# Fifteen Residues of Contact: A Minibinder on Bacterial L-threonylcarbamoyladenylate Synthase

The target is L-threonylcarbamoyladenylate synthase from Bacteria.

Target sequence: MIKNIPIDHPEIYSICKHSLDCGKVVIYPTDTLYGFGVDARNAAAIKKLNRIKRRSSPMSIVVKNFDQLSRFAILSKEKKKFVKQNINKKTTFILPSIDGIVHKSIMGDNNLIGYRVPNNTIGPKLVSKIGYPITTTSVNRHGRKPMINPEEMIDEFGKEVDIIINAGVLPTTTGSTIYILKNDQFQILR

Starting minibinder, the first template: RELKLPPKITLEEFLEYVKKNLTPSQRERFERELAEFIETNGADDPFGLIDFAFRFFSRVQKE

A model of the two together, with the target as the first chain:
């Protein structure tokens, strides 16, 4: 049975860490939508998440801050400056990356990883506490629009998800702005 | 050999741009495989669709 944990719970980080360390799926709020999170290095946890959503394509991750992103991604100094200036503006950066950061099943071709650092949200702080990146993908069944209401998520996923970090109904239904590096230039996809 | 993308486009425009750089038979294959990708993975994840399209384009250039 899913545990409904309010976002201001005094032990929220230790509760989530235990769940994630055990390979469980959690639902947590971001600066855009709620997301499904698992340990991004854990093949079995990723496979479970893929079964819930009926998908097997690449998946973005949350990292703790820009400095961590900059150690993982393969970028020139100029490109790092651009990423630093934009990473906290509801964005995802799809970047070539070093090996060993996440399980290969959520990477794109040529070691692409989708990075998020959602400012003033629980995700980056949770990553800092647990010591590994977590996935972020919208909360929905295959072919359905993303959900924004935690009560509906509990009804739909209550037997498949270990905890939900409940921040109430989120104000937006739109995802992040996507940046991808191609031909040594950033391309913006809405 | 490489796509020359506009600096800012929608996902729909991106997919059309990839198709414009394919032969007619390659476009037919692209449409079929894109439909299969969406059926399997959904259409709500831009990362997956972008990755699919780049992988397809790269593959057909080696043929």
């Amino acid at each position: 049975m899913i545990k409904n944990i309010p976002i201001d719970h005094p032990e929220i980080y230790s509760i989530c860490k235990h769940s994630l360390d055990c390979g469980k799926v959690v639902i947590y709020p971001t600066d855009t939508l709620y997301g499904f999170g698992v340990d991004a290095r854990n093949a079995a946890a990723i496979k479970k998440l893929n079964r819930i959503k009926r998908r097997s394509s690449p998946m973005s991750i949350v990292v703790k801050n820009f400095d961590q992103l900059s150690r993982f991604a393969i970028l020139s100094k100029e490109k790092k400056k651009f990423v630093k200036q934009n990473i906290n503006k509801k964005t995802t950066f799809i970047l070539p990356s070093i090996d060993g950061i996440v399980h290969k099943s959520i990477m794109g071709d040529n070691n692409l990883i989708g990075y998020r650092v959602p400012n003033n949200t629980i995700g980056p702080k949770l990553v800092s506490k647990i010591g590994y990146p977590i996935t972020t993908t919208s909360v929905n069944r295959h072919g359905r629009k993303p959900m924004i209401n935690p009560e509906e998520m509990i009804d739909e996923f209550g037997k498949e998800v270990d905890i939900i970090i409940n921040a109430g109904v989120l104000p937006t239904t739109t995802g992040s702005t996507i940046y991808i590096l191609k031909n040594d230039q950033f391309q913006i996809l809405r | 050999r490489e796509l020359k993308l506009p600096p800012k486009i929608t996902l729909e425009e991106f997919l059309e741009y990839v198709k414009k750089n394919l032969t007619p038979s390659q476009r037919e294959r692209f449409e079929r495989e894109l439909a299969e990708f969406i059926e399997t993975n959904g259409a709500d994840d831009p990362f997956g669709l972008i990755d699919f399209a780049f992988r397809f384009f790269s593959r057909v250039q080696k043929e």

Every structure and binding effect described here is inferred by computation; none has been observed in an experiment.

## Helix 2 and helix 3, near Arg54 and Asp109

Trial 1. What happens to the template when T40E+R55Y changes one residue on each of two helices? Binder Thr40, on helix 2, only grazes target Arg54, Arg55 and His142. Binder Arg55, on helix 3, lies against target Asp109 and forms a salt bridge with it.

Result: The modelled interface deteriorates sharply, and the template stays as it was. The model finds no dependable placement for either new residue. One plausible reason is that Tyr55 has no positive charge to offer Asp109, but the two mutations are not separated.

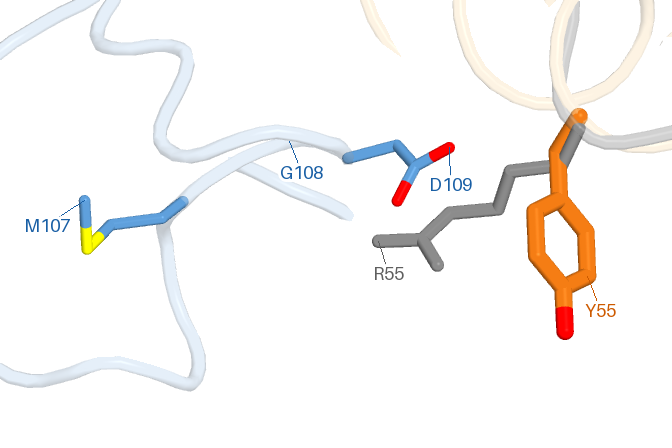
Close-up of R55Y laid onto the earlier design's pose, with the old side chain gray, the new one orange and target Met107, Gly108 and Asp109 blue. These views use one predicted model apiece and draw its polar contacts as dashes; the discussion ignores those that don't recur across predictions.

## The N-terminal loop, along Ile188

Trial 2. How does the loop respond to K8E+I9S? Binder Lys8 rests against target Ile188, while binder Ile9 pairs with Ile188 backbone to backbone.

Result: Predicted affinity increases, a plain gain, and both mutations enter the template. Glu8 still touches Ile188 and now forms a salt bridge with target Arg190. Ser9 keeps its backbone pairing and extends it to Arg190. A negative charge facing Arg190 probably helps, though the share owed to each mutation is unknown. Elsewhere, binder Leu11 now meets target Leu189, and binder Asp45 hydrogen-bonds to target Ser57.

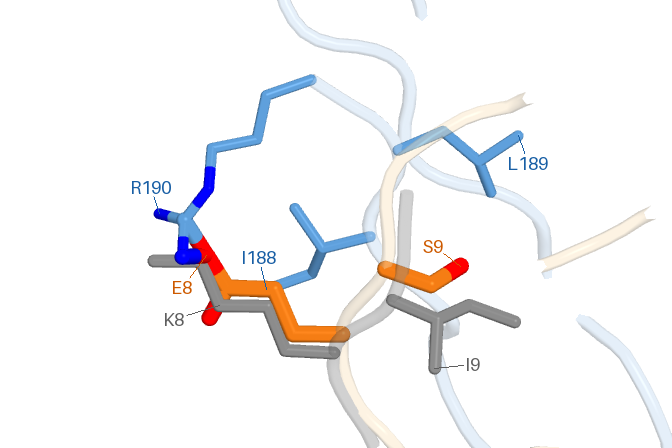
Close-up of K8E and I9S with target Ile188, Leu189 and Arg190.

## The aromatic residues of helices 1 and 3

Trial 3. Can the start of helix 3 take D45L+F47W? Binder Asp45, in the loop just before the helix, forms a salt bridge with target Arg55 and a hydrogen bond to Ser57. Binder Phe47 fills a largely greasy pocket lined by target Pro58, Met59, Ile94, Gly108, Leu112, Ile113 and Gly114.

Result: The modelled interface deteriorates greatly, so the template is kept. Neither new residue gets a trustworthy position. Leucine cannot replace the charge pairing with Arg55, which may account for some of the loss; the trial cannot say how Trp47 would fare alone.

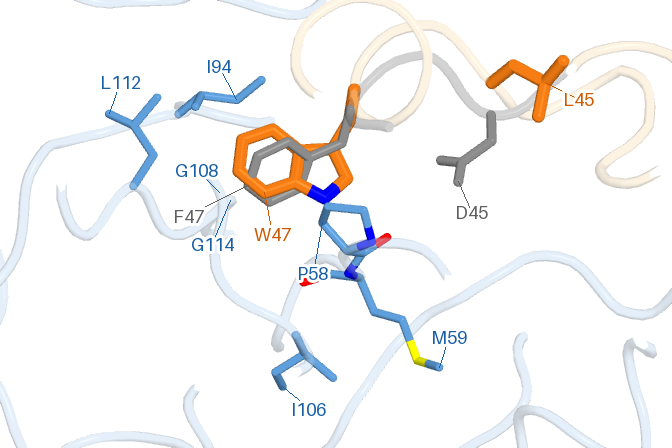
Close-up of D45L and F47W with target Pro58, Met59, Ile94, Ile106, Gly108, Leu112 and Gly114.

Trial 4. What follows from F14E+F54W, one mutation on helix 1 and one on helix 3? Binder Phe14 sits against target Leu189, and binder Phe54 against Ile180 and Lys182.

Result: Predicted affinity decreases by a large margin; the template does not change. Glu14 gains a salt bridge with Lys182 but leaves Leu189, and Trp54 touches Leu112 and Ile180. Binder Pro46 picks up Leu189 and Arg190, yet the loop loses Leu5 against Gln187, the Pro7 backbone pairing with Ile188 and Glu8's packing against Arg190. The new charge pair apparently does not make up for the lost loop contacts.

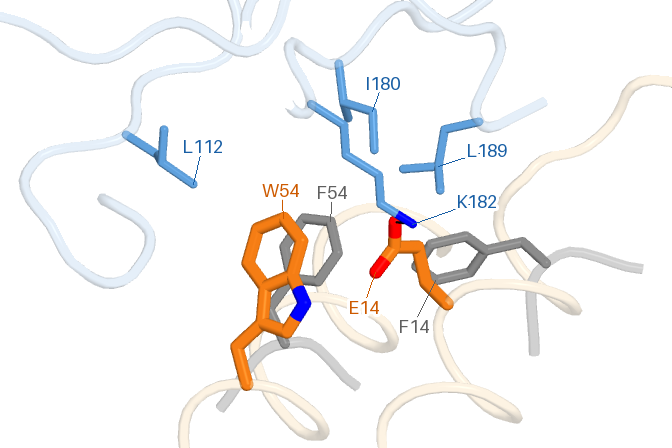
Close-up of F14E and F54W with target Leu112, Ile180, Lys182 and Leu189.

## The loop and the polar contacts of helices 2 and 3

Trial 5. Does the template tolerate E8Q+S9N in the loop together with D51Y+R55I on helix 3? Glu8 touches Ile188 and pairs with Arg190, and Ser9 makes backbone hydrogen bonds to both. Binder Asp51 lies by target Pro58 and Gly108, with its side chain hydrogen-bonded to the backbone of Asp109. Arg55 holds its salt bridge with Asp109.

Result: The modelled interface is far worse, and the template remains. None of the four new residues is placed reliably. Three of the mutations remove a charge, two of them from residues in salt bridges, which is a likely part of the problem. No single mutation can be blamed.

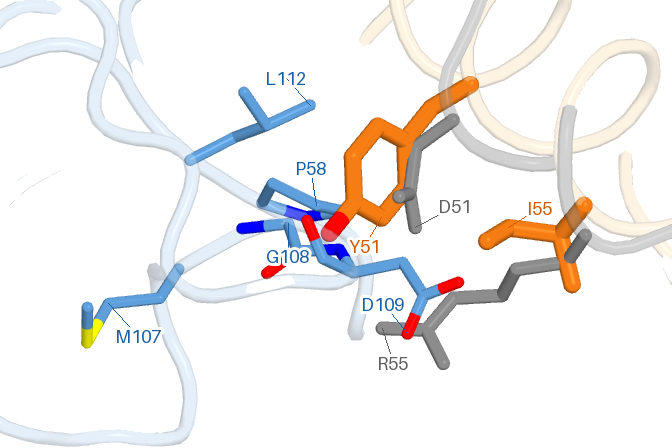
Close-up of D51Y and R55I laid onto the earlier design's pose, with target Pro58, Met107, Gly108, Asp109 and Leu112.

Trial 6. What is the effect of P6H+E8A+T10W in the loop, joined by N41Q on helix 2? Pro6 grazes Gln187 and Thr10 grazes Arg190, while Glu8 has its contacts with Ile188 and Arg190. The side chain of binder Asn41 hydrogen-bonds to the backbone of target Ser56 and Ser57.

Result: Predicted affinity falls steeply, leaving the template in place. No new contacts can be read with confidence. Ala8 cannot form a salt bridge with Arg190, one possible contributor among four mutations.

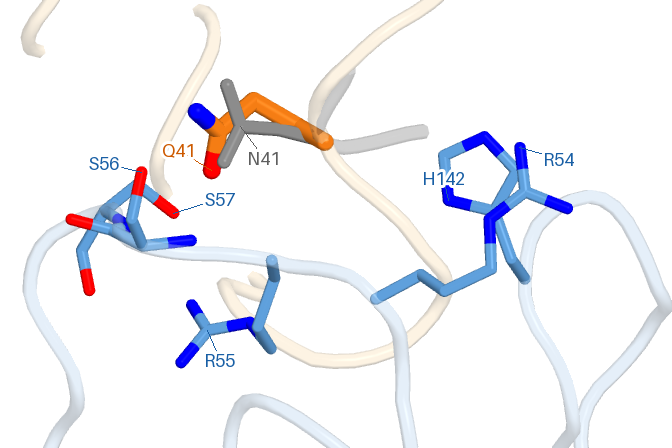
Close-up of N41Q laid onto the earlier design's pose, with target Arg54, Arg55, Ser56, Ser57 and His142.

Trial 7. How does P7K+E8F, two neighbors in the loop, compare with the template? Pro7 pairs with Ile188 through its backbone; Glu8 touches Ile188 and forms the salt bridge with Arg190.

Result: The modelled interface deteriorates severely, and the template carries on. The placement of both residues is uncertain. Phe8 could still offer Ile188 a greasy surface but has no charge for Arg190, which may matter here. The part played by Lys7 stays open.

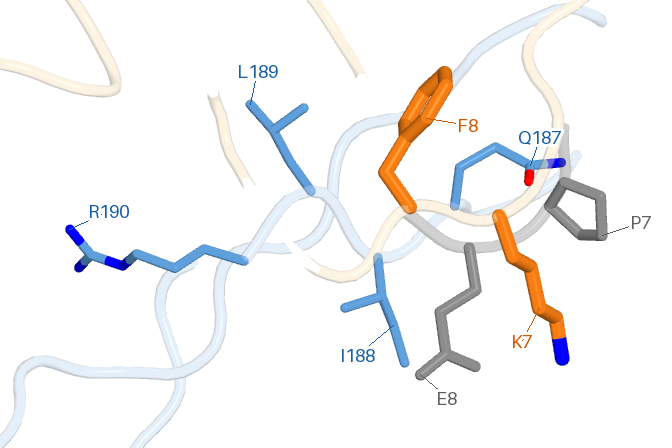
Close-up of P7K and E8F with target Gln187, Ile188, Leu189 and Arg190.

## The chain start and the turn before helix 3

Trial 8. Where does the binder settle with E2F+E39R? Glu2, near the start of the chain, only grazes target Asn183. Glu39, on helix 2, uses its backbone to hydrogen-bond to His142.

Result: Predicted affinity decreases, clearly but less drastically than in trial 7, and the template holds. The whole binder shifts. Phe2 buries itself among Lys79, Phe82, Val83, Phe93, Leu95, Tyr179, Ile180 and Leu181, while Arg39 merely grazes His142. Contacts of Leu5, Pro7 and Glu8 with Gln187 and Ile188 are lost. A large greasy residue at position 2 probably draws the loop toward a different greasy patch.

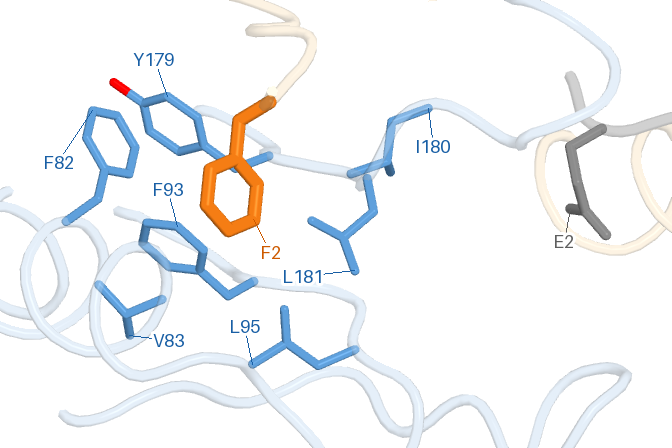
Close-up of E2F, with the old binder laid onto the new pose and target Phe82, Val83, Phe93, Leu95, Tyr179, Ile180 and Leu181.

Trial 9. What do T10E+G42L+D44L+G48L do to the template? All four positions make only light contact: Thr10 with Arg190, Gly42 with His142, Asp44 with Asn140, Arg144 and Pro146, and Gly48, on helix 3, with Ser57 and Pro58.

Result: The modelled interface worsens greatly; the template is retained. No new residue has a dependable position. Three bulky leucines entering close quarters, two in place of glycine, may crowd the target, though the contacts cannot confirm it.

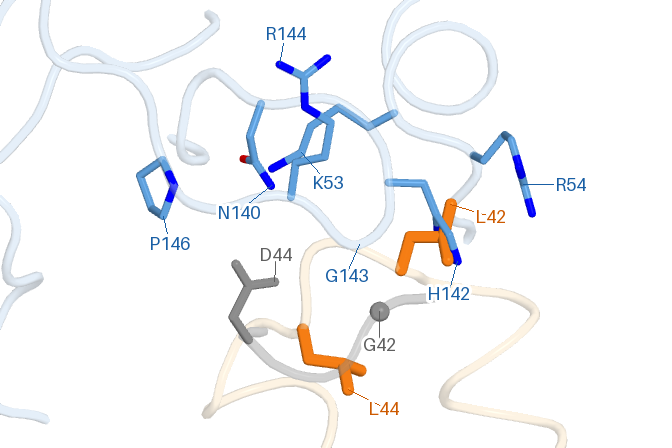
Close-up of G42L and D44L laid onto the earlier design's pose, with target Lys53, Arg54, Asn140, His142, Gly143, Arg144 and Pro146.

Trial 10. Is E2H+I50M an even exchange? Glu2 grazes Asn183, and binder Ile50, on helix 3, sits against target Ile180 and Leu189.

Result: Predicted affinity drops heavily, and the template is unchanged. Neither residue is confidently placed. Methionine is greasy like isoleucine, so lost polarity is no explanation at position 50, and the contacts do not show what is.

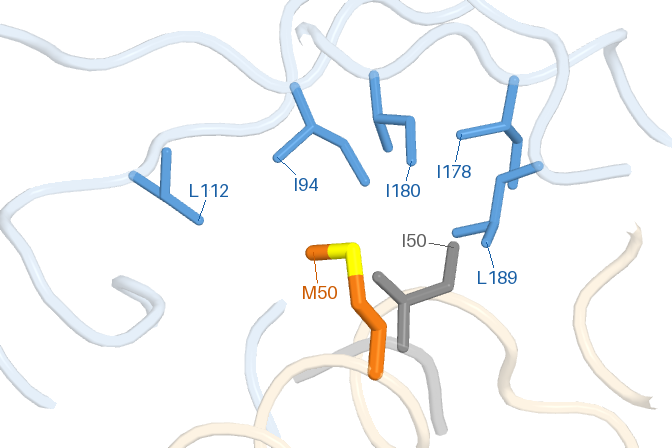
Close-up of I50M with target Ile94, Leu112, Ile178, Ile180 and Leu189.

Trial 11. Does G42A+D51F suit the template? Gly42 lies lightly against His142, and Asp51 touches Pro58 and Gly108 while its side chain hydrogen-bonds to the backbone of Asp109.

Result: The modelled interface deteriorates markedly, so the template survives. Both placements are unreliable. Phenylalanine cannot make the hydrogen bond that Asp51 makes, a probable cost, but G42A may contribute too.

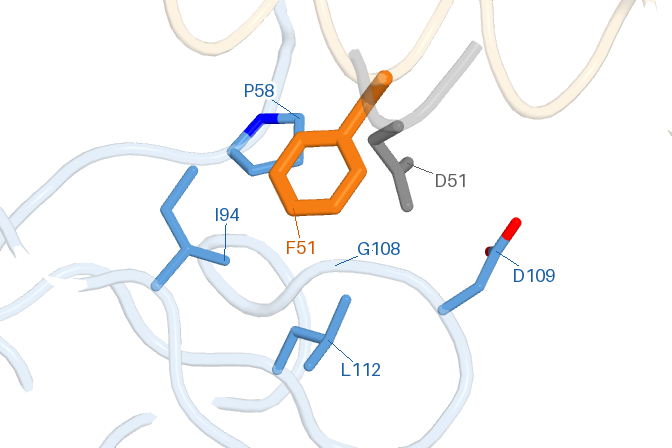
Close-up of D51F with target Pro58, Ile94, Gly108, Asp109 and Leu112.

## The helix 3 pocket and its surroundings

Trial 12. What becomes of the template with L11M+T40K+P46D+F47W? Leu11, on helix 1, meets Leu189; Thr40 grazes Arg54, Arg55 and His142; Pro46 rests on Ile178; and Phe47 fills the pocket from Pro58 to Gly114.

Result: Predicted affinity increases plainly, and all four mutations join the template. Met11 and Asp46 keep their predecessors' contacts, and Lys40 still only grazes its neighbors. Trp47 keeps Pro58, Met59, Ile94, Gly108 and Leu112. Binder Glu13 gains a salt bridge with Arg190, Ser9 a hydrogen bond to Gln187 and Ile50 a contact with Ile178, while Asn41 loses Ser57 and Asp51 loses Gly108. A large aromatic evidently can occupy this pocket, but the gain belongs to the group.

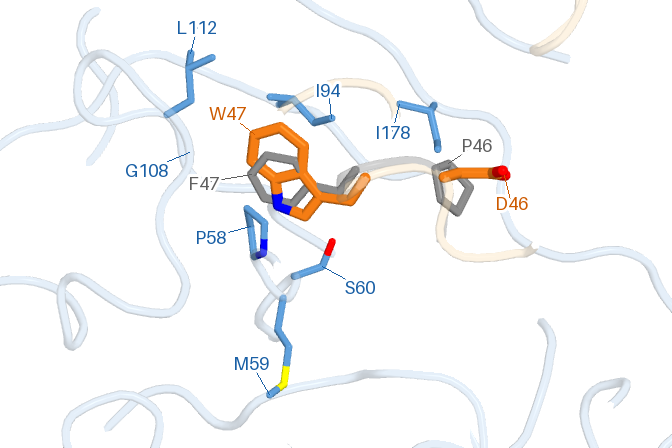
Close-up of P46D and F47W with target Pro58, Met59, Ser60, Ile94, Gly108, Leu112 and Ile178.

Trial 13. How does F37Q+N41Q+W47Y+D51E compare? Phe37, on helix 2, lies against Ser57; Asn41 touches Arg55 and hydrogen-bonds to the backbone of Ser56; Trp47 fills its pocket; and Asp51 touches Pro58 and hydrogen-bonds to the backbone of Asp109.

Result: The modelled interface deteriorates badly, and the template stands. None of the replacements is placed with confidence. Gln41 and Glu51 keep the polar character but are longer, so fit may be at fault; the trial cannot isolate it.

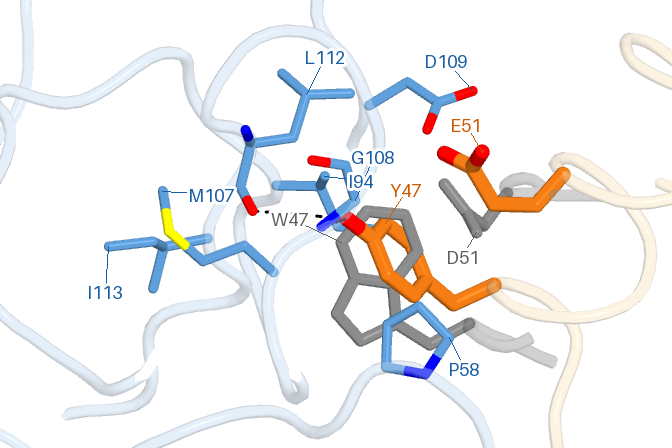
Close-up of W47Y and D51E with target Pro58, Ile94, Met107, Gly108, Asp109, Leu112 and Ile113.

## The loop and the far end of helix 3

Trial 14. What do P7K+T10N+Y17S+S58H change? Pro7 pairs with Ile188 through its backbone, Thr10 grazes Arg190, Tyr17 on helix 1 has no steady target contact, and Ser58 on helix 3 grazes Asp109.

Result: Predicted affinity increases plainly, and the template takes on all four mutations. Lys7 preserves the backbone pairing, Asn10 still grazes Arg190, and Ser17 remains without steady contact. His58 now hydrogen-bonds to Asp109, a reasonable partner for an acidic residue. Because Ser9's bond to Gln187 and Glu13's salt bridge disappear, the contacts only partly explain the gain.

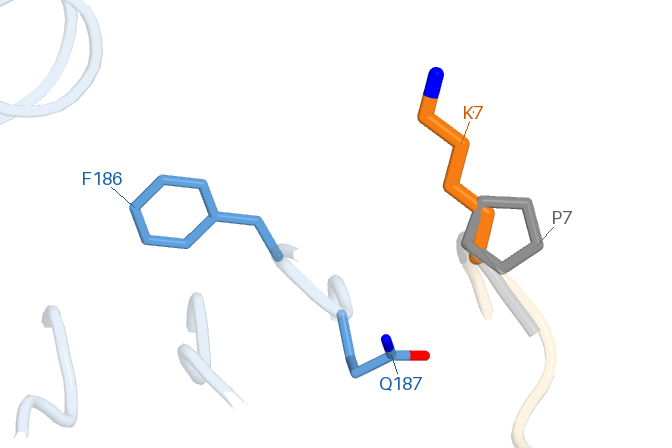
Close-up of P7K with target Phe186 and Gln187.

Trial 15. Can the template absorb E2P+K7F+F54L+R55Y? Glu2 touches Asn183, Lys7 pairs with Ile188 by its backbone, Phe54 sits against Leu112, Ile180 and Lys182, and Arg55 has its salt bridge with Asp109.

Result: The modelled interface deteriorates severely, and the template does not move. No new residue is reliably positioned. Losing the positive charge opposite Asp109 is a likely contributor, alongside three other mutations.

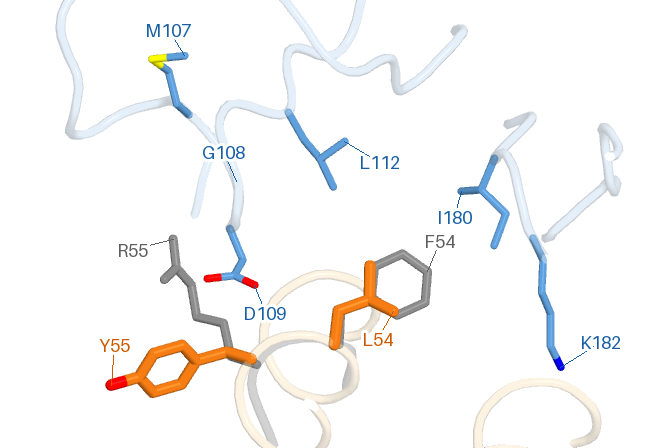
Close-up of F54L and R55Y with target Met107, Gly108, Asp109, Leu112, Ile180 and Lys182.

## The whole interface

The best design is the template formed in trial 14. Its predicted affinity is far above the starting design's, and its modelled interface is confident.

Final design: RELKLPKESNMEEFLESVKKNLTPSQRERFERELAEFIEKNGADDDWGLIDFAFRFFHRVQKE

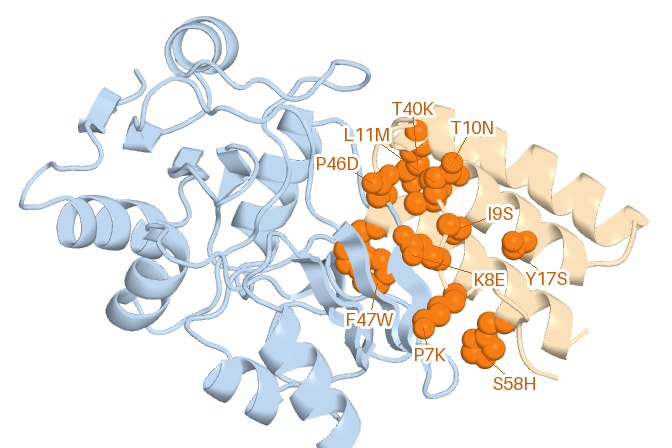
The whole final complex, target pale blue and binder pale orange, with the side chains that differ from the start as orange spheres.

## What this target wants from a binder

The predictions favor a loop that pairs by backbone with Ile188 and Arg190 through positions 7 and 9. Position 7 accepts proline or lysine. Glutamate suits position 8; glutamine, alanine and phenylalanine there all appear in failing groups.

On helix 3, they favor a large aromatic at position 47: both phenylalanine and tryptophan work, while tyrosine fails in company. Greasy residues also belong at 14, 50 and 54, facing Leu189, Ile180 and their neighbors.

Around this core, the predictions favor exact polar partners: Asp45 for Arg55, Asn41 for the backbone of Ser56, Asp51 for the backbone of Asp109, and Arg55 for the side chain of Asp109. Every replacement tried at these four positions sits in a losing group, including the close relatives N41Q and D51E.

Best avoided are a large greasy residue at position 2, which accompanies a shifted binder, and added bulk at Gly42. These cautions stay provisional, since every trial combines mutations and none proves a single culprit.